The target is the phage gp6-like head-tail connector protein from Pleomorphomonadaceae.

Target sequence: MSVELMIQPATEPLTLAEAKAFLRLGGDAEDELVTALILAARLAVEQLSRRRLIAQTLRARFDRLPRTRTLRLAAGPVIEVAALEVAGPDGELVPIVPSAYAVDLVGEVARIDVKVPLSPGLRFGGIAVTYVAGFGATAGDVPEPLRQAMRLLVAHWFENRGDARAAGLPEAVVGLVAPFRRTGLAA

Starting minibinder sequence: SKKEEIVRILLPIFRLILILAAENGDDLDDVAEEFKRNFPAYFELAAKENGDNYEEIKEEIERARR

Predicted structure:
Amino acid sequence: MSVELMIQPATEPLTLAEAKAFLRLGGDAEDELVTALILAARLAVEQLSRRRLIAQTLRARFDRLPRTRTLRLAAGPVIEVAALEVAGPDGELVPIVPSAYAVDLVGEVARIDVKVPLSPGLRFGGIAVTYVAGFGATAGDVPEPLRQAMRLLVAHWFENRGDARAAGLPEAVVGLVAPFRRTGLAA
Amino acid sequence: SKKEEIVRILLPIFRLILILAAENGDDLDDVAEEFKRNFPAYFELAAKENGDNYEEIKEEIERARR
Repeated sequence: MSVELMIQPATEPLTLAEAKAFLRLGGDAEDELVTALILAARLAVEQLSRRRLIAQTLRARFDRLPRTRTLRLAAGPVIEVAALEVAGPDGELVPIVPSAYAVDLVGEVARIDVKVPLSPGLRFGGIAVTYVAGFGATAGDVPEPLRQAMRLLVAHWFENRGDARAAGLPEAVVGLVAPFRRTGLAA
Repeated sequence: SKKEEIVRILLPIFRLILILAAENGDDLDDVAEEFKRNFPAYFELAAKENGDNYEEIKEEIERARR
């Protein structure tokens, strides 16, 4: 299964002002660097937690429909499934009508029950699901431990910016994120 | 320049993100493309000055996974 980012999140879980307050920065001289570090921290926390933080649009690709006819979407939380599509031999995606599948968002892992056979024209990635994942649309929807992990990463990378060897993960960050990894499909 | 400094700081962080992705069993091309979409100005500068530094990092990690 591969996952492509289609639409980026509209905002970050941590604002520039919040990060600067945590770093105790008074001026704007480091705003460009801190902004970049916030974005990098989000990508790192999303990768480490196997979760998307703020609502964003993704496309998952599957090679085939399992015998169970159930597709499972990793790295939620899944807010909605926008489309199920099947590729022809030329790679053109053709939508499956919504009545041909049922979406279950109640459990920890989003599931799609496909009620019809699928005949992808590609050997790999011929089944595509477009979906929205994240804890919600705003920073306030993101669990506080994950926001704190971002603050700690930004501070760690900022304070050690002269030393490329110090780009690792502080133990406190791993500890804050660990509870979220155990609930994902791939975790 | 300031952008060059930021690229130098971001490259080891990008390496970390790819290592985490490899441990997750994720497609590193997907993760690298997502990084590029989030950092287009810095990716363009890094490619211009150092060839394709993120591709070199990705290839190093792929070799280590084998």

All structures and changes in binding described here are computed predictions, and none has been measured in the laboratory.

Trial 1 makes the binder substitutions N24G and F39A, and predicted affinity decreases. N24, in the first helix, hydrogen-bonds to the target's R50 and Q47 backbone, while F39, in the loop after the second helix, lies against the target's A36, L39 and A40. Glycine and alanine only graze these sites. A polar anchor and a hydrophobic one disappear together, and either could account for the loss.

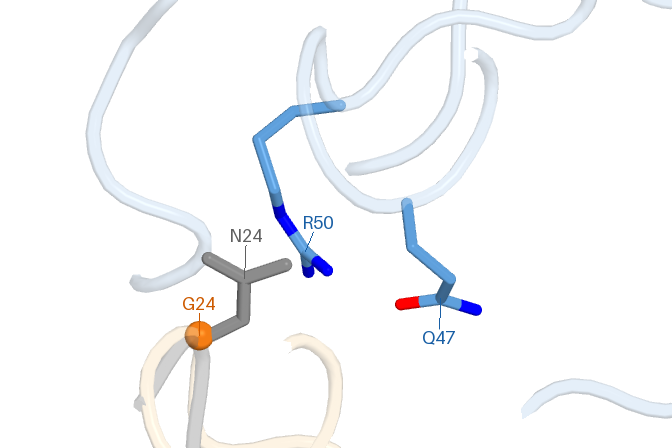
N24G beside target Q47 and R50, with the old side chain in gray, the new residue in orange and target residues in blue. Throughout, dashed lines are the polar contacts of just the one model drawn; the text follows the consensus of the predictions, so the two can differ.

Trial 2 combines R37Y, F39Y and Y42Q, which are predicted to be damaging. Tyrosine at 37, in the second helix, gives up the original hydrogen bonds to the target's M6 and Q8. Glutamine at 42, in the third, no longer reaches the target's E32. Tyrosine at 39 keeps an aromatic ring and bonds to the backbone of target A36, but loses contact with A40. The new bond apparently cannot make up for what is lost.

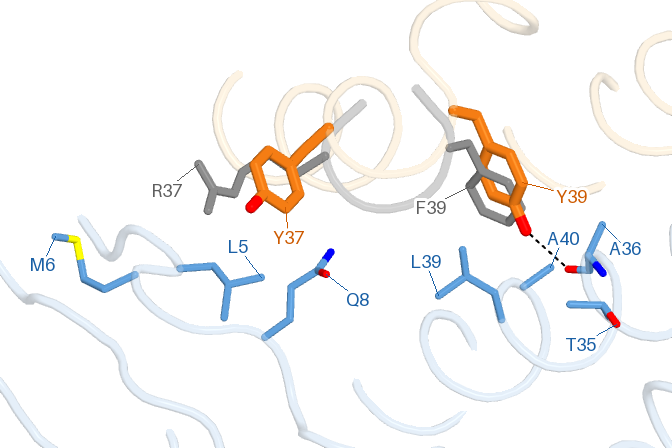
F39Y and R37Y with target M6, Q8, A36, L39 and A40.

In trial 3, L16F, L20Y and N38S leave predicted affinity about the same, and the starting sequence is retained. The aromatic rings stay in the region the first-helix leucines occupied, with F16 against the target's A167 and G168, and Y20 against its L48 and L169. Serine at 38, at the end of the second helix, still touches target L39 but lacks the asparagine's hydrogen bonds to Q8 and R42. Those bonds may be dispensable, unless the rings compensate.

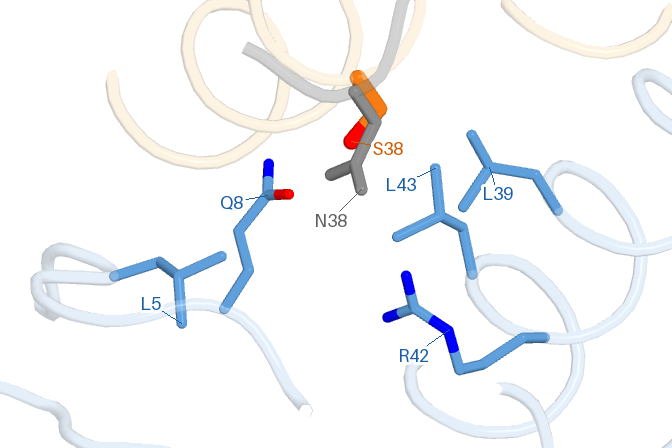
N38S near target Q8, L39, R42 and L43.

Trial 4 introduces P12L and A21L into the first helix, and the predicted effect is strongly negative. Originally, P12 rests against the target's A164 and A167, and A21 against its Q47. The variant cannot be placed reliably on the target, so there are no new contacts to interpret. Leucine might crowd the site of the small alanine, or replacing proline might reshape the helix, but the cause is unresolved.

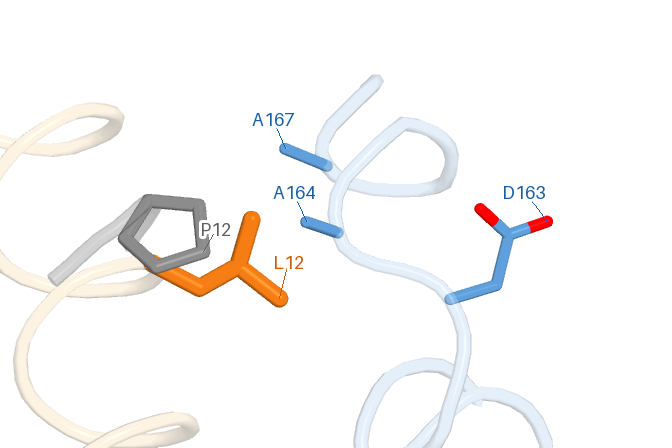
P12L with target D163, A164 and A167.

Trial 5 pairs I9W with L16F, and the combination is predicted to be tolerated, without a gain. I9, in the first helix, touches the target's L33 and R161. Tryptophan instead spreads across target W157, N160, R161 and G162 and hydrogen-bonds to the W157 backbone, while F16 meets A167 and L169. Meanwhile, binder L20 loses contact with target L169. There seems to be room for large rings here, although broader contact does not bring higher predicted affinity.

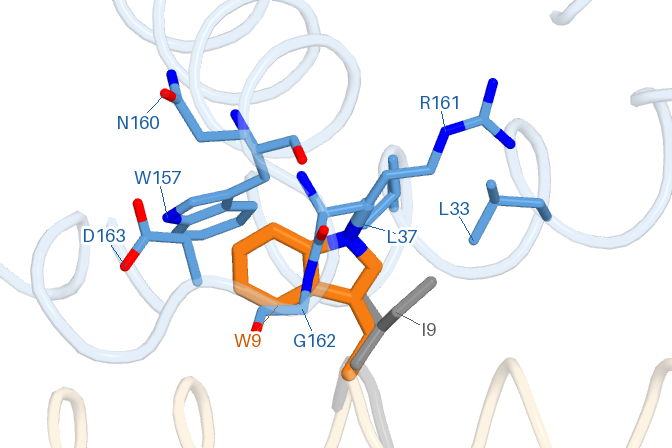
I9W among target L33, W157, N160, R161 and G162.

With V31S and F39V, the design in trial 6 is expected to be a weaker binder. V31, in the second helix, only brushes the target's Q47, and serine makes no lasting contact. Valine at 39 keeps target L39 but no longer covers A36 or A40. A short, branched side chain probably cannot span this patch as the ring does, though the polar serine may also contribute to the loss.

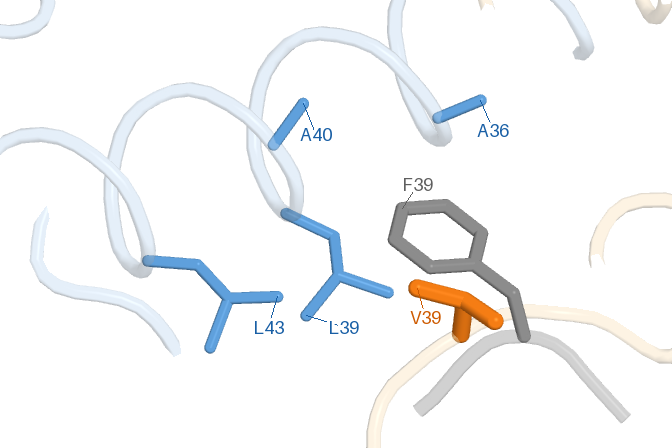
F39V facing target A36, L39, A40 and L43.

Trial 7 tests L16M, V31T and N38D, with no appreciable change in predicted affinity. Methionine at 16 keeps the target's L169 and reaches W157, and threonine at 31 remains at the margin of target Q47. Aspartate at 38 preserves the hydrogen bond to target Q8 and forms a salt bridge with R42, but loses the asparagine's contacts with L39 and L43. This looks like an even exchange, and the substitutions are not kept.

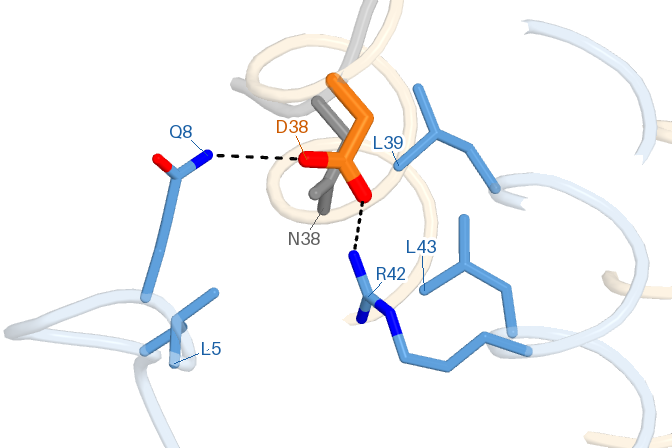
N38D with target Q8, L39, R42 and L43.

In trial 8, A21M, D26N and N38M produce a predicted loss. Methionine at 21 still contacts the target's Q47, but asparagine at 26, in the loop between the first two helices, loses the aspartate's hydrogen bond to that residue. Methionine at 38 touches target L43 and cannot reproduce the bonds to Q8 and R42. Since the serine variant also lacks those bonds without a predicted penalty, the disturbance around Q47 is a plausible cause.

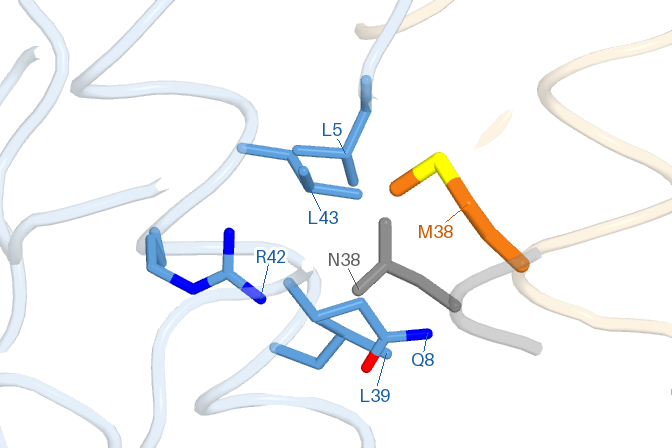
N38M near target Q8, L39, R42 and L43.

Trial 9 makes I17W and F39M, and the predicted effect is negative. I17, in the first helix, fits against the target's L43 and A44. Tryptophan bonds to the L43 backbone and contacts Q47, but leaves A44. Methionine at 39 retains target L39 and A40 while giving up A36. Both replacements are hydrophobic, which suggests that shape also matters along this target helix.

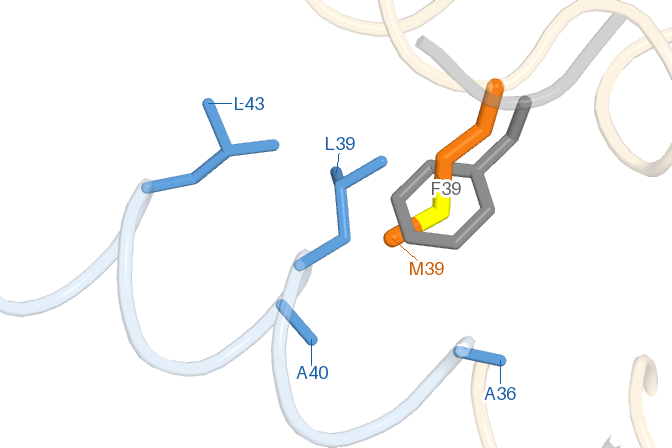
F39M against target A36, L39, A40 and L43.

For I9E and F39L, in trial 10, predicted affinity decreases. Glutamate at 9 stays beside the target's R161 and hydrogen-bonds to the G162 backbone, but it forms no salt bridge and loses the hydrophobic contact with L33. Leucine at 39 holds only target L39. Binder L10 now touches target A36, as it does with the other F39 replacements, but this apparently does not make up for the changes.

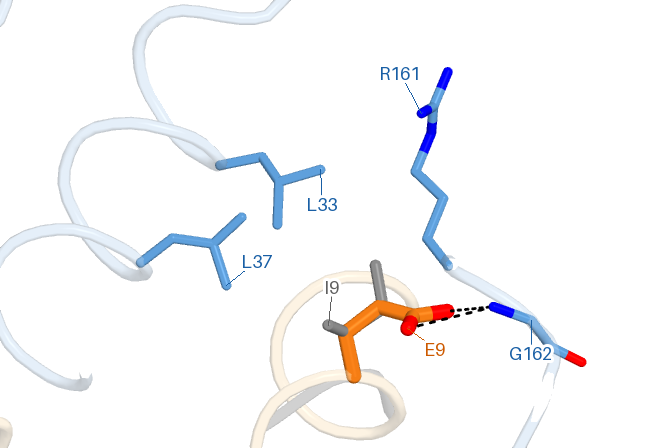
I9E with target L33, L37, R161 and G162.

Trial 11 changes adjacent first-helix residues, P12V and I13L, and the predicted effect is neutral. Valine at 12 keeps the target's A167 but not A164. Leucine at 13 preserves the contact with target W157 and adds A40, while binder I9, L20 and A21 each lose some contact. The pair is not kept, but it suggests that proline itself is not required at 12.

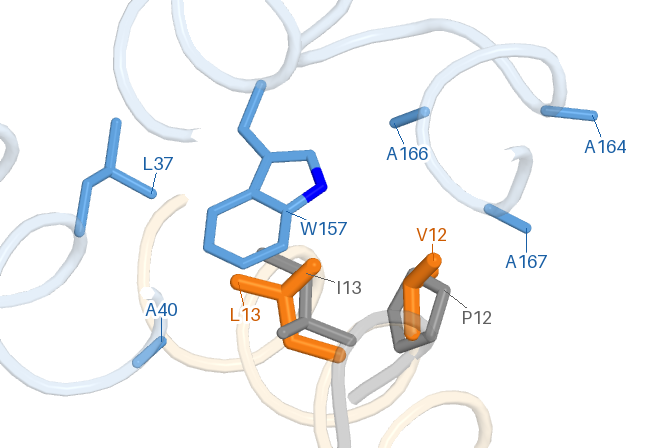
I13L and P12V near target A40, W157, A164 and A167.

In trial 12, N38K and R65A are predicted to be tolerated, and the starting sequence remains the best design so far. Lysine at 38 exchanges the hydrogen bonds to the target's Q8 and R42 for a salt bridge with its E12, while still touching L39. Position 65, in the fourth helix, has no persistent target contact as either residue. Position 38 thus seems to accept either charge, each finding a different partner.

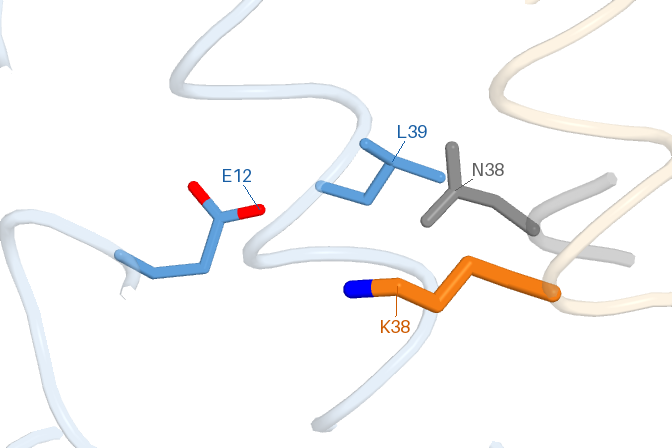
N38K with target E12 and L39, the old binder being superimposed on the new pose.

Trial 13 introduces L20I and A41K, which are predicted to be advantageous and give a new best design so far. Isoleucine at 20 meets the same target residues as leucine, Q47, L48 and L169, and position 41, in the third helix, stays out of contact. Elsewhere, binder I13 gains target A40, and binder I17 and V31 settle against Q47. The branching of isoleucine may seat the first helix more closely, but an indirect effect of the lysine cannot be excluded.

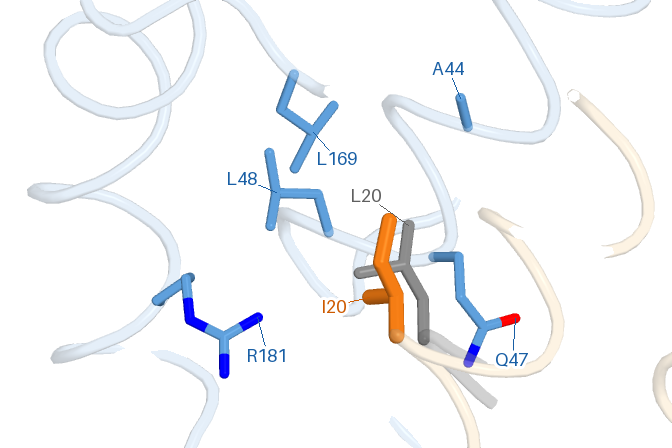
L20I among target A44, Q47, L48, L169 and R181.

Trial 14 adds P12M, A32H and N50T to that design, and predicted affinity increases, so these are carried forward too. P12, by now touching only the target's A164, gives way to a methionine that lies across A166 and A167. Binder E5 gains a salt bridge with target R161, and binder L10 reaches A36, although binder I9, L16 and I20 shed some contact. Positions 32 and 50, in the second and third helices, do not engage the target before or after. A flexible nonpolar chain plausibly suits the small alanines, but methionine's share of the gain is not isolated.

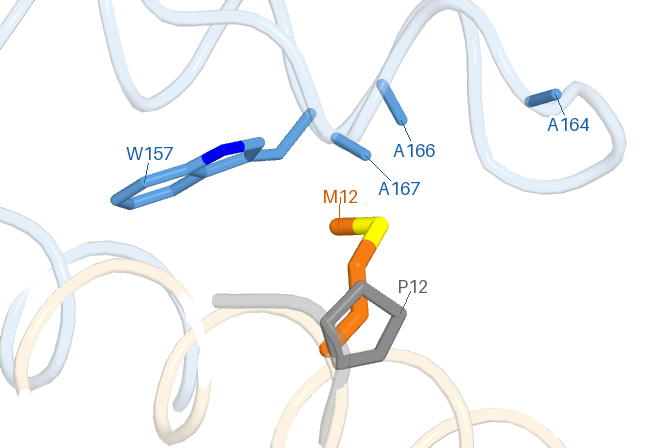
P12M with target W157, A164, A166 and A167.

Trial 15 applies I9L and I61V to the best design so far, and the result is a predicted loss. Leucine at 9 keeps the target's R161 and adds L37, while position 61, in the fourth helix, remains away from the target. The contacts do not explain this outcome, and neither substitution is kept.

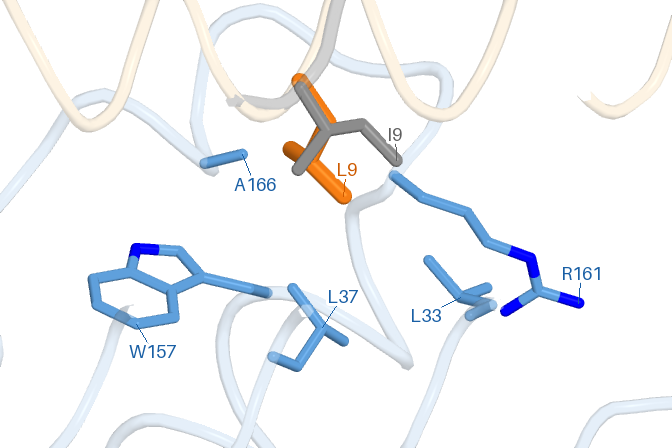
I9L near target L33, L37, W157 and R161.

The best design overall is that of trial 14, which carries P12M, L20I, A32H, A41K and N50T. It has a confidently modelled interface and is expected to be a much stronger binder than the starting design.

Final sequence: SKKEEIVRILLMIFRLILIIAAENGDDLDDVHEEFKRNFPKYFELAAKETGDNYEEIKEEIERARR

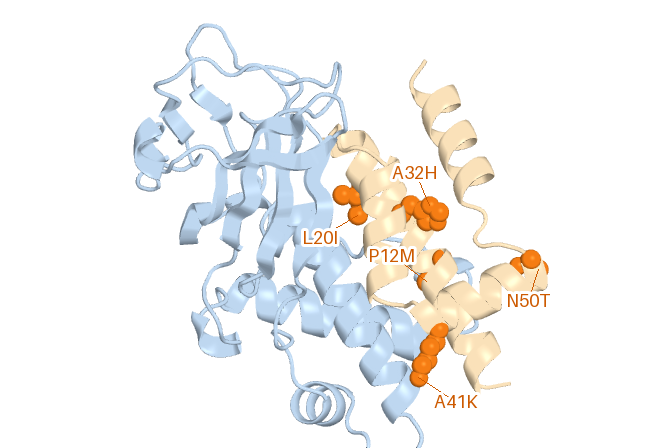
The final complex, with the target in pale blue, the binder in pale orange and side chains that differ from the start as orange spheres.

The predictions favor a binder whose first helix presents a nonpolar face to this target: I13 against target A40 and W157, I17 against L43 and A44, I20 against Q47 and L48, and M12 over A166 and A167. They also favor phenylalanine at binder position 39, covering target A36, L39, A40 and L43. Every design that replaces it has lower predicted affinity, although each carries other substitutions too.

Polar contacts frame this surface. Binder N24 and D26 hydrogen-bond around target Q47 and R50, R37 and Y42 bond to target Q8 and E32 respectively, and K2, K3, E5 and E34 pair with target E30, E32, R161 and R52. Binder position 16 appears to accept several large hydrophobic side chains, and position 38 small polar or charged ones. The predictions argue against combinations that enlarge A21, strip the hydrogen bonds from N24 or D26, or place tryptophan at 17 or glutamate or leucine at 9, and they give no reason to prefer a substitution merely because it adds contacts.